The starting design was an antibody Fv set against a complement factor H-like protein from Pecora, possibly a single domain of it. It sat on the target through CDR-H3 and the region around CDR-L2.

Target: MIVEYRCQAYYELRGNKNVVCRNGEWSQLPKCLEACTISEETMRKHHIQLRWKHDKKIYSKTEDTIEFMCQYGYRQLTPKHTFRATCREGKVVYPQCG

Starting design: VH: QVQLQESGPGLVKPSETLSLTCTVSGGSSSINRNYWGWIRQPPGKGLEWIGSIFLGRKTYYNPSLKSRVTISVDTSKNQFSLKMNSMTAADTAVYYCARLANGNPNPNGQPQFGPFHYWGQGTLVTVSS VL: QSALTQPPSVSGAPGQRVAISCTGSSANIGVGNEVHWYQQLPRTAPKLLIYGNDWRHSGVPDRFSGSQSGTSASLVITGLQPEDEADYFCQSHDSSLNAAVFGTGTKVTVL

This is the structural model for those sequences.
């Protein structure tokens, strides 16, 4: 017996979508990993923008890298490495400019 | 992906004005939301920054060229342009338009011009009688 | 107007390491301005390799690396490949000019 798993919108399936039951034992279940939403409002509050794309809002998969830079006229307040952030199950640690 | 295309005359007479246009398409490419530049390269030689325009309005020029260079925009056509007056043989070069990511301000608070991460193909401009 | 100084040429056999220096001054690299590196293949536009001193641009192999110290920067290519034969330019900001400045360029030859 085979069952297909799907994730809801803004979640990415990690693992095998097809789960098999044999002799009362199920195969390993997949996980749904939350994507990150990076909004214009959040970027404005930190005085940052996307380095390569100038969209008002993007979605990033878990473990994807998001590159930022300061908005025009602002300077870097957090270490350089924070400007290459990683999405981790719906969370991003944002750099700060001022 | 953003695409840039230079257009304009390939031949200009001495003392005349060069006019080049960069047409921008694809991606998130609005002239008013991005940072643009002009760079030139004499044949077989290095690169020289001519100037940049930020967000469709703030212009910066190479001090050595400032007296004869104007960069402008046409937002309805998604284009930006270069005018360079009083052309001489020394101005013979390949002219590139490019998009830059404005780097973090330097310690003096000046915007840094670059990196240039999308370039047009370049157009050769020859100044000859 | 002002240029950053690079050696005119360097060469190496496939698999070797080459380094390209970019020498500036206290007005540009030395004041803490970022350094960028470009590869230019024959008859093509420059291509961004390294930005912000040491960050590889998307799609650039990890055999390319950048560094900055004092008034100078360096691009290192390890595991040199035939396709790396090109001109390489550094670029920074000059604070006294308030202008972008490029290096004089280095031709890399693969033997």
């Amino acid at each position: 017996m085979i069952v297909e798993y799907r994730c809801q919108a803004y979640y990415e399936l990690r693992g095998n979508k097809n789960v098999v039951c044999r002799n009362g034992e199920w195969s390993q279940l997949p996980k749904c990993l939350e994507a990150c939403t990076i909004s214009e409002e959040t970027m404005r509050k930190h005085h940052i923008q996307l380095r390569w794309k100038h969209d008002k809002k993007i979605y990033s998969k878990t473990e994807d890298t998001i590159e930022f830079m300061c908005q025009y006229g602002y300077r870097q307040l957090t270490p350089k490495h924070t400007f290459r952030a990683t999405c981790r199950e719906g969370k991003v640690v944002y750099p700060q400019c001022g | 992906q953003v695409q840039l295309q230079e257009s304009g005359p390939g031949l200009v007479k001495p003392s005349e004005t060069l006019s080049l246009t960069c047409t921008v398409s694809g991606g998130s490419s609005s002239i008013n939301r991005n940072y643009w530049g002009w760079i030139r390269q004499p044949p077989g030689k290095g690169l020289e920054w001519i100037g940049s325009i930020f967000l469709g309005r703030k212009t910066y020029y190479n001090p050595s060229l400032k007296s004869r260079v104007t960069i402008s925009v046409d937002t309805s056509k998604n284009q930006f342009s270069l005018k360079m007056n009083s052309m001489t043989a020394a101005d013979t070069a390949v002219y590139y338009c490019a998009r830059l990511a404005n780097g973090n301000p330097n310690p003096n608070g000046q915007p840094q011009f670059g990196p240039f991460h999308y370039w047009g193909q370049g157009t050769l401009v020859t100044v000859s009688s | 107007q002002s240029a950053l100084t690079q050696p005119p040429s360097v060469s190496g056999a496939p698999g070797q390491r080459v380094a390209i220096s970019c020498t500036g001054s206290s007005a540009n690299i030395g004041v803490g301005n970022e350094v960028h590196w470009y590869q230019q293949l024959p008859r093509t536009a420059p291509k961004l390799l390294i930005y912000g001193n040491d960050w590889r641009h998307s799609g650039v192999p990890d055999r390319f690396s950048g560094s900055q110290s004092g008034t100078s920067a360096s691009l290192v290519i390890t595991g040199l490949q035939p396709e790396d034969e090109a001109d390489y330019f550094c670029q920074s900001h000059d604070s006294s000019l308030n202008a972008a400045v490029f290096g004089t360029g280095t031709k890399v030859t693969v033997l």

Binder residues carry H: or L: for the heavy or light chain, target residues have no prefix, and numbering is sequential along each chain. H:Ala101 and H:His117 lay against Trp52 in a target loop, while H:Pro111 met Tyr72. L:Tyr51 hydrogen-bonded to the strand residues Glu67 and Arg84, L:Asp54 paired with the helical Lys80, and L:Trp55 covered Lys80, Phe83 and Arg84. All structures and effects described here are model predictions, untested by experiment.

## Step 1

The combination of H:Y60K, H:N104P, L:Y51S and L:D54N was predicted to be very harmful, and the start remained the incumbent. The variant had no reliable pose, so any explanation is an inference from the old contacts. Proline lacks the amide of H:Asn104, which had bonded to Gln76; serine is probably too short to replace L:Tyr51; and asparagine cannot form a salt bridge with Lys80. H:Tyr60 had made no steady contact.

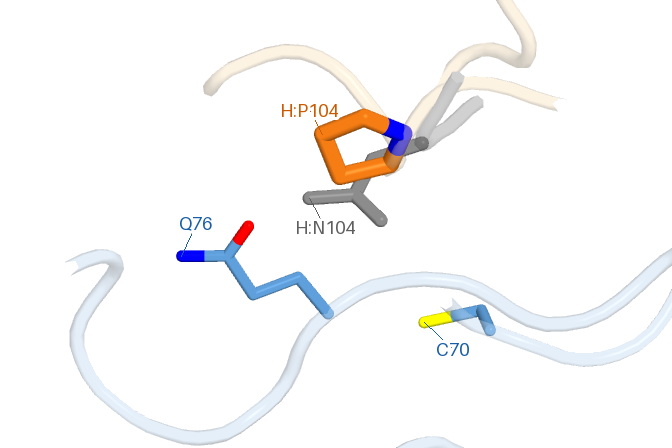
H:N104P is overlaid on the earlier pose, with the old side chain gray, the new one orange, and target Cys70 and Gln76 blue. In every panel, a dashed line is a polar contact in that particular model; the description keeps to bonds found in a majority of the models.

## Step 2

H:N34Y, H:N102L and H:H117Q were together predicted to be helpful, giving a new incumbent. In CDR-H1, H:Asn34 had only grazed His54, whereas tyrosine rested against Trp52 and Lys53. In CDR-H3, H:Leu102 turned a marginal contact with Met69 into packing, and H:Gln117 stayed against Trp52. H:Ala101 also gained contact with Arg51. Larger, less polar side chains plausibly filled space that the asparagines had left open, though no change was tested alone.

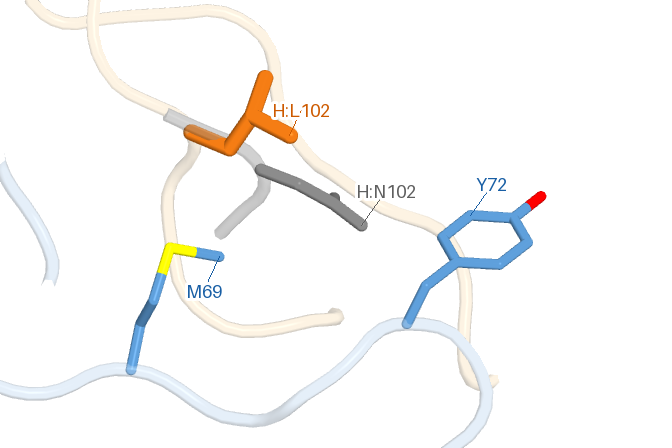
H:N102L is shown beside target Met69 and Tyr72.

## Step 3

Next came H:Y34F, H:P107Y and L:Y51R, a set predicted to be severely harmful and therefore dropped. No dependable complex emerged. The framework residue L:Tyr51 had packed against Trp52 and Glu67 while bonding to Glu67 and Arg84; arginine removed its ring and may have repelled Arg84. H:Tyr34 also lost its hydroxyl, and H:Pro107, which had merely brushed Arg75, may have mattered for loop shape.

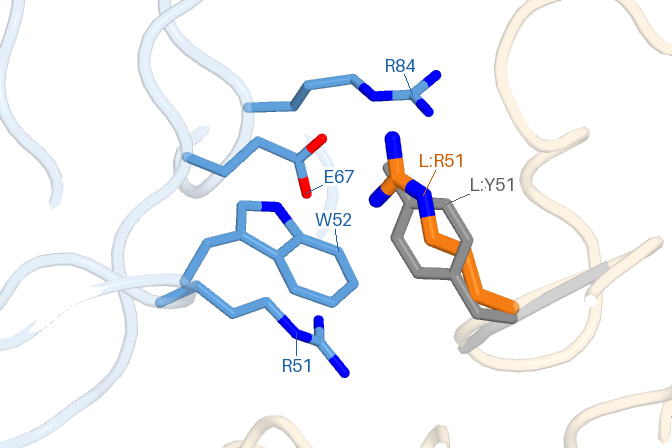
L:Y51R is superimposed on the earlier pose among target Arg51, Trp52, Glu67 and Arg84.

## Step 4

Pairing H:Q117R with L:D54N was predicted to be harmful, and the incumbent stood. The variant could not be placed with confidence. H:Gln117 had lain against Trp52, and L:Asp54 had balanced the charge of Lys80. Both changes made the binder more positive, which probably suited this lysine- and arginine-rich site poorly.

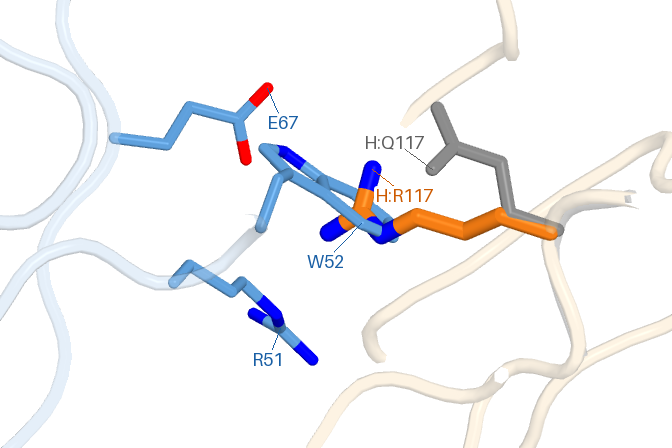
H:Q117R is laid onto the earlier pose near target Arg51, Trp52 and Glu67.

## Step 5

The CDR-H3 changes H:P111L and H:P115R were predicted to do great harm and were discarded. The prolines had rested on Tyr72 and Trp52, respectively, and without them the pose was uncertain. Proline both fits well against aromatic rings and restricts the backbone, so packing and loop shape may have suffered together.

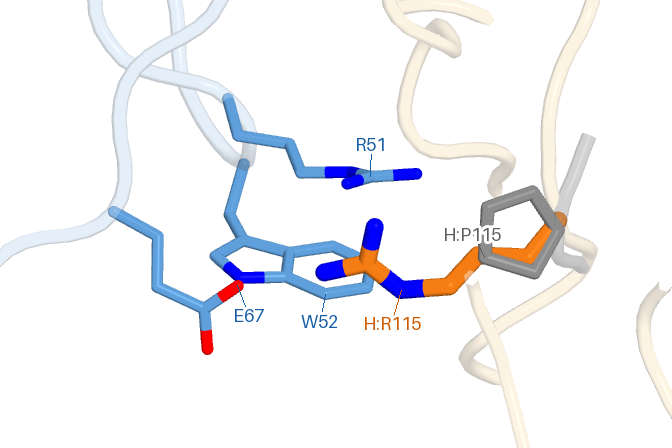
H:P115R appears on the earlier pose with target Arg51, Trp52 and Glu67.

## Step 6

For H:Y34D, H:Q117V and L:W55F, the predicted effect was strongly harmful, and none was kept. The new contacts could not be established. Aspartate removed the ring that had met Trp52 and Lys53, valine shortened another neighbour of Trp52, and phenylalanine offered less surface than tryptophan to Lys80, Phe83 and Arg84. Thinner packing by both chains was a likely cause.

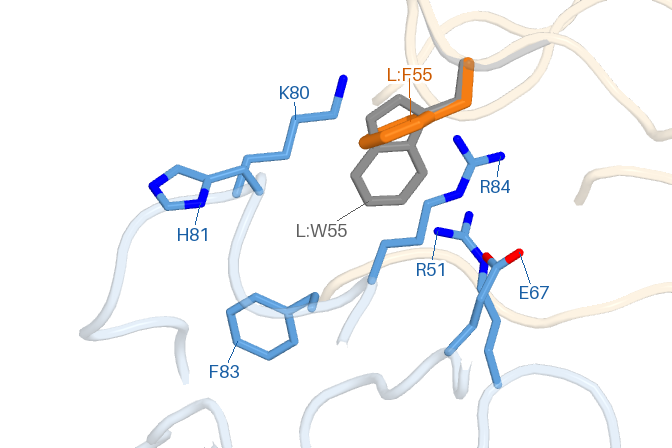
L:W55F is overlaid on the earlier pose, with target residues including Lys80, Phe83 and Arg84.

## Step 7

H:R33S with L:G52V was predicted to be helpful, and both entered the incumbent. H:Arg33 had formed a salt bridge with Asp55 and a side-chain hydrogen bond to the His54 backbone. Serine gave these up, but kept the backbone-to-backbone bond with His54 and settled against Lys53. L:Val52 preserved glycine's backbone bond to Lys80 and added packing there, while H:Pro105 gained contact with Tyr72. The closer fit may have outweighed the lost ion pair.

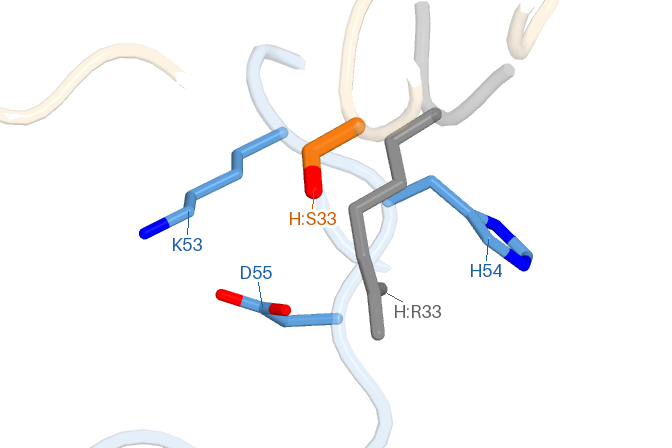
H:R33S is shown with target Lys53, His54 and Asp55.

## Step 8

H:Y34F, H:G109A and L:R56K were predicted to be very harmful as a group, leaving the incumbent in place. No trustworthy pose was found, and the old contacts explained little. H:Tyr34 had packed against Trp52 and Lys53, as phenylalanine might; H:Gly109 had scarcely reached Gly73; and L:Arg56 had bonded to Arg84 through its backbone. H:Y34F had also featured in step 3, which cast suspicion on the missing hydroxyl without isolating it.

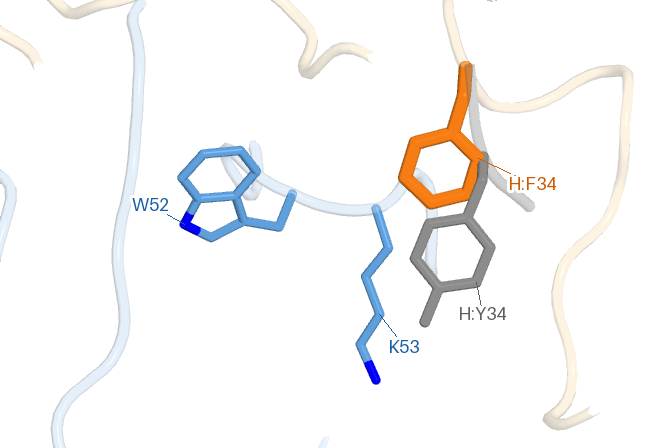
H:Y34F is shown next to target Trp52 and Lys53.

## Step 9

A variant carrying H:S33D, H:L102F and H:G109S was rejected, its changes predicted to be highly harmful. Its placement was unresolved. In the incumbent, H:Ser33 lay against Lys53 and bonded to His54, while H:Leu102 touched Met69 and Tyr72 and made a backbone bond to Arg51. A carboxylate or a rigid ring may have fitted these spots badly, and losing H:Gly109 may have strained the loop.

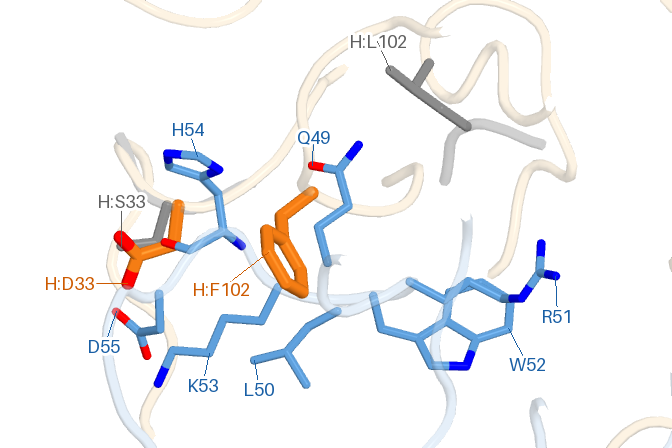
H:L102F and H:S33D are laid onto the earlier pose along the target stretch from Gln49 to Asp55.

## Step 10

Severe harm was predicted from H:N104F, H:P111V and L:Y51H, so the incumbent held. The variant lacked a credible pose. H:Asn104 had packed against Met69 and Gln76 and bonded to Gln76 and the Cys70 backbone, polar work that a phenyl ring cannot do. Valine replaced the proline at Tyr72, and histidine probably fell short of tyrosine's reach toward Glu67 and Arg84.

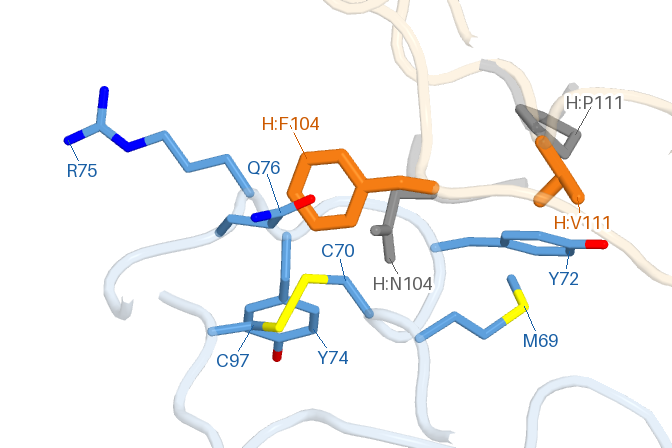
H:N104F and H:P111V appear on the earlier pose, with target residues including Met69, Cys70, Tyr72 and Gln76.

## Step 11

This step combined H:G103Q, H:Q117E, L:Y51D and L:D54F, which were predicted to be very harmful and were not retained. With no settled pose, charge offered a possible explanation: L:Asp51 put an acid where tyrosine had bonded to Glu67, while L:Phe54 removed the acid that had paired with Lys80. H:Glu117 also brought charge to a position beside Trp52. H:Gly103 had only skimmed Arg51 and Met69.

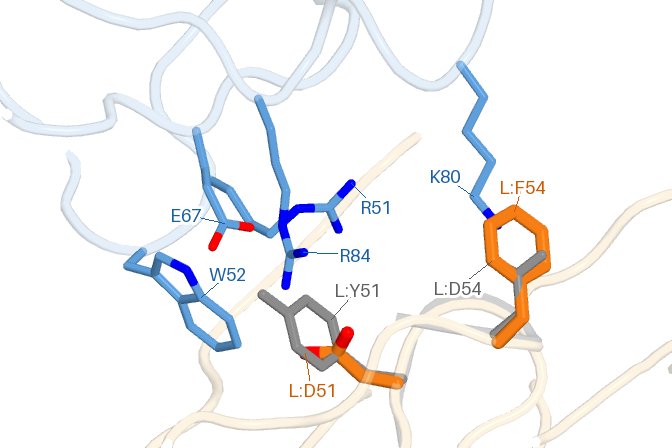
L:Y51D and L:D54F are superimposed on the earlier pose near target Trp52, Glu67, Lys80 and Arg84.

## Step 12

H:G109S and L:D54S were jointly predicted to be strongly harmful, and neither was carried forward. The geometry of the complex was uncertain. Serine could not replace the salt bridge from L:Asp54 to Lys80, the most visible loss. H:Gly109 had hardly met Gly73, but glycine permits backbone angles that other residues resist, so its replacement may also have counted.

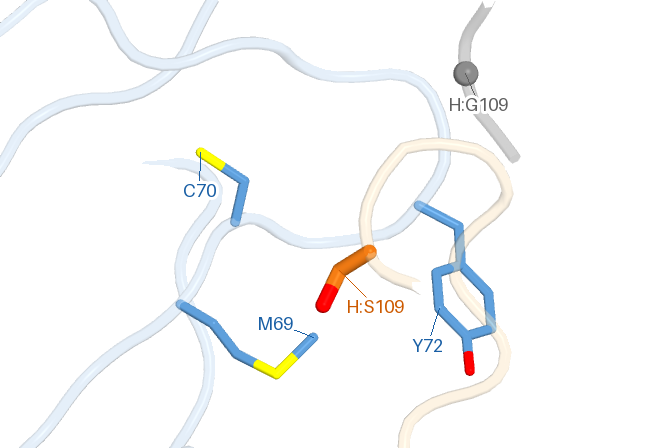
H:G109S is overlaid on the earlier pose with target Met69, Cys70 and Tyr72.

## Step 13

The prediction for H:P105V, L:W55Y and L:R56Y was again one of great harm, and the incumbent was unchanged. No convincing arrangement appeared. H:Pro105 had nestled against Cys70 and Tyr72, and valine may have altered that turn. Tyrosine, like phenylalanine earlier, probably covered Lys80, Phe83 and Arg84 less fully than L:Trp55. The backbone bond from L:Arg56 to Arg84 revealed little about its side chain's role.

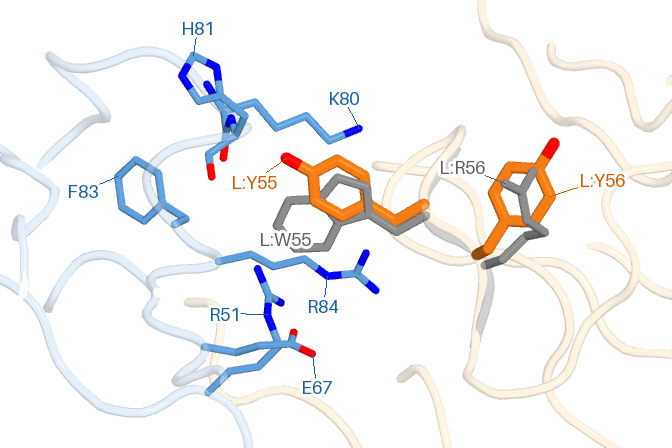
L:W55Y and L:R56Y are laid onto the earlier pose, with target residues including Lys80, Phe83 and Arg84.

## Step 14

Together, H:N104Q, H:F116I and L:H57Q were predicted to be helpful and joined the incumbent. H:Gln104 kept asparagine's contact with Met69 and its bond to the Cys70 backbone, let go of Gln76, and packed against Cys70. Unlike proline or phenylalanine, it preserved an amide, which may explain why it was accommodated. H:Tyr35 gained contact with Lys53. The other changed positions had no steady target contact before or after, though indirect effects were possible.

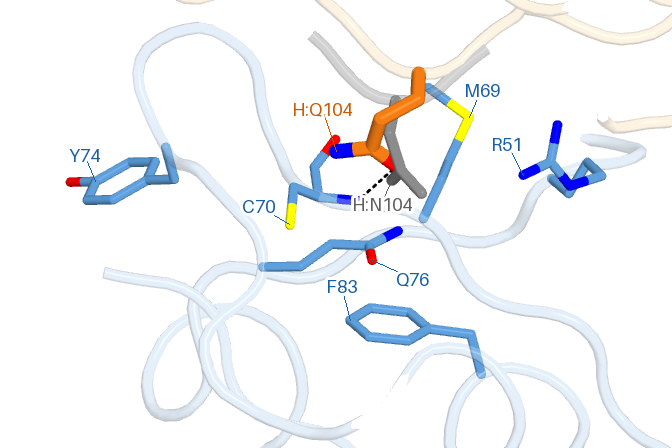
H:N104Q is shown among target residues including Arg51, Met69, Cys70 and Gln76.

## Step 15

H:R57G, H:G103H, H:F113I and L:V31A made up a set predicted to be helpful, and all were adopted. Only H:His103 engaged the target, its backbone bonding to Tyr72, whereas glycine had lightly touched Arg51 and Met69. Elsewhere, H:Ser29 gained a hydrogen bond to Lys53, H:Ser33 gained one to the His54 backbone, and H:Phe54 met His54. H:Tyr35 left Lys53, while the packing of H:Ala101 and the earlier bond of H:Leu102 to Arg51 were lost. The benefit may have come from a resettling of the loops.

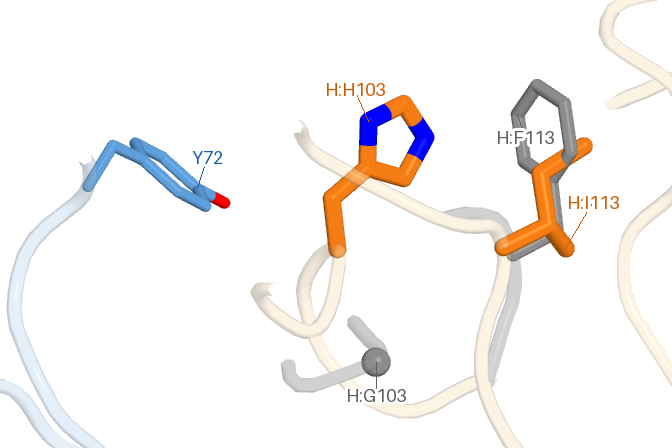
H:G103H and H:F113I are shown with target Tyr72, the earlier binder overlaid on the variant's pose.

## What the predictions favored

The design from step 15 was the best overall and was predicted to be far better than the start, although its modelled interface was only moderately certain.

Final design: VH: QVQLQESGPGLVKPSETLSLTCTVSGGSSSINSYYWGWIRQPPGKGLEWIGSIFLGGKTYYNPSLKSRVTISVDTSKNQFSLKMNSMTAADTAVYYCARLALHQPNPNGQPQIGPIQYWGQGTLVTVSS VL: QSALTQPPSVSGAPGQRVAISCTGSSANIGAGNEVHWYQQLPRTAPKLLIYVNDWRQSGVPDRFSGSQSGTSASLVITGLQPEDEADYFCQSHDSSLNAAVFGTGTKVTVL

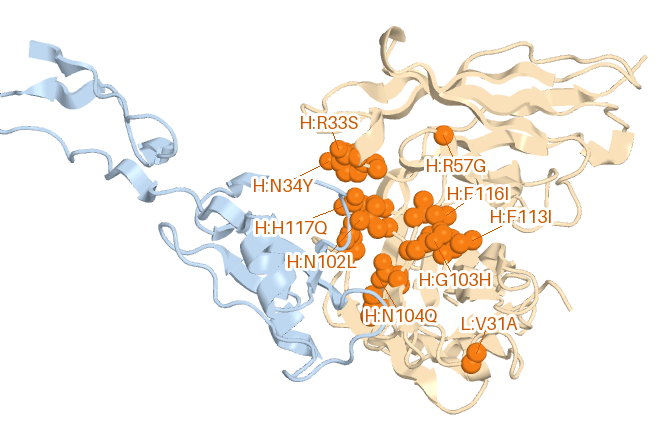
The whole final complex is shown with the target pale blue, the binder pale orange, and side chains that differ from the start as orange spheres.

Because changes always came in groups, preferences at single positions remained inferences. On the light chain, the predictions favored L:Tyr51 for reaching Glu67 and Arg84, the negative charge of L:Asp54 for Lys80, and the broad ring of L:Trp55 over Lys80, Phe83 and Arg84, supported by backbone bonds from L:Val52 and L:Arg56.

On the heavy chain, they favored surrounding Trp52 with the uncharged H:Tyr34, H:Ala101, H:Pro115 and H:Gln117, and meeting Lys53 and His54 with the small, polar H:Ser29 and H:Ser33. The surface around Arg51, Met69 and Tyr72 was best served by the aliphatic H:Leu102, the amide of H:Gln104, which finally bonded to Arg51, and the rings of H:Pro105 and H:Pro111.

The predictions argued against combinations that replaced CDR-H3 prolines or H:Gly109, put charge at H:Gln117, neutralized L:Asp54, or exchanged H:Tyr34, L:Tyr51 or L:Trp55, even for another aromatic residue.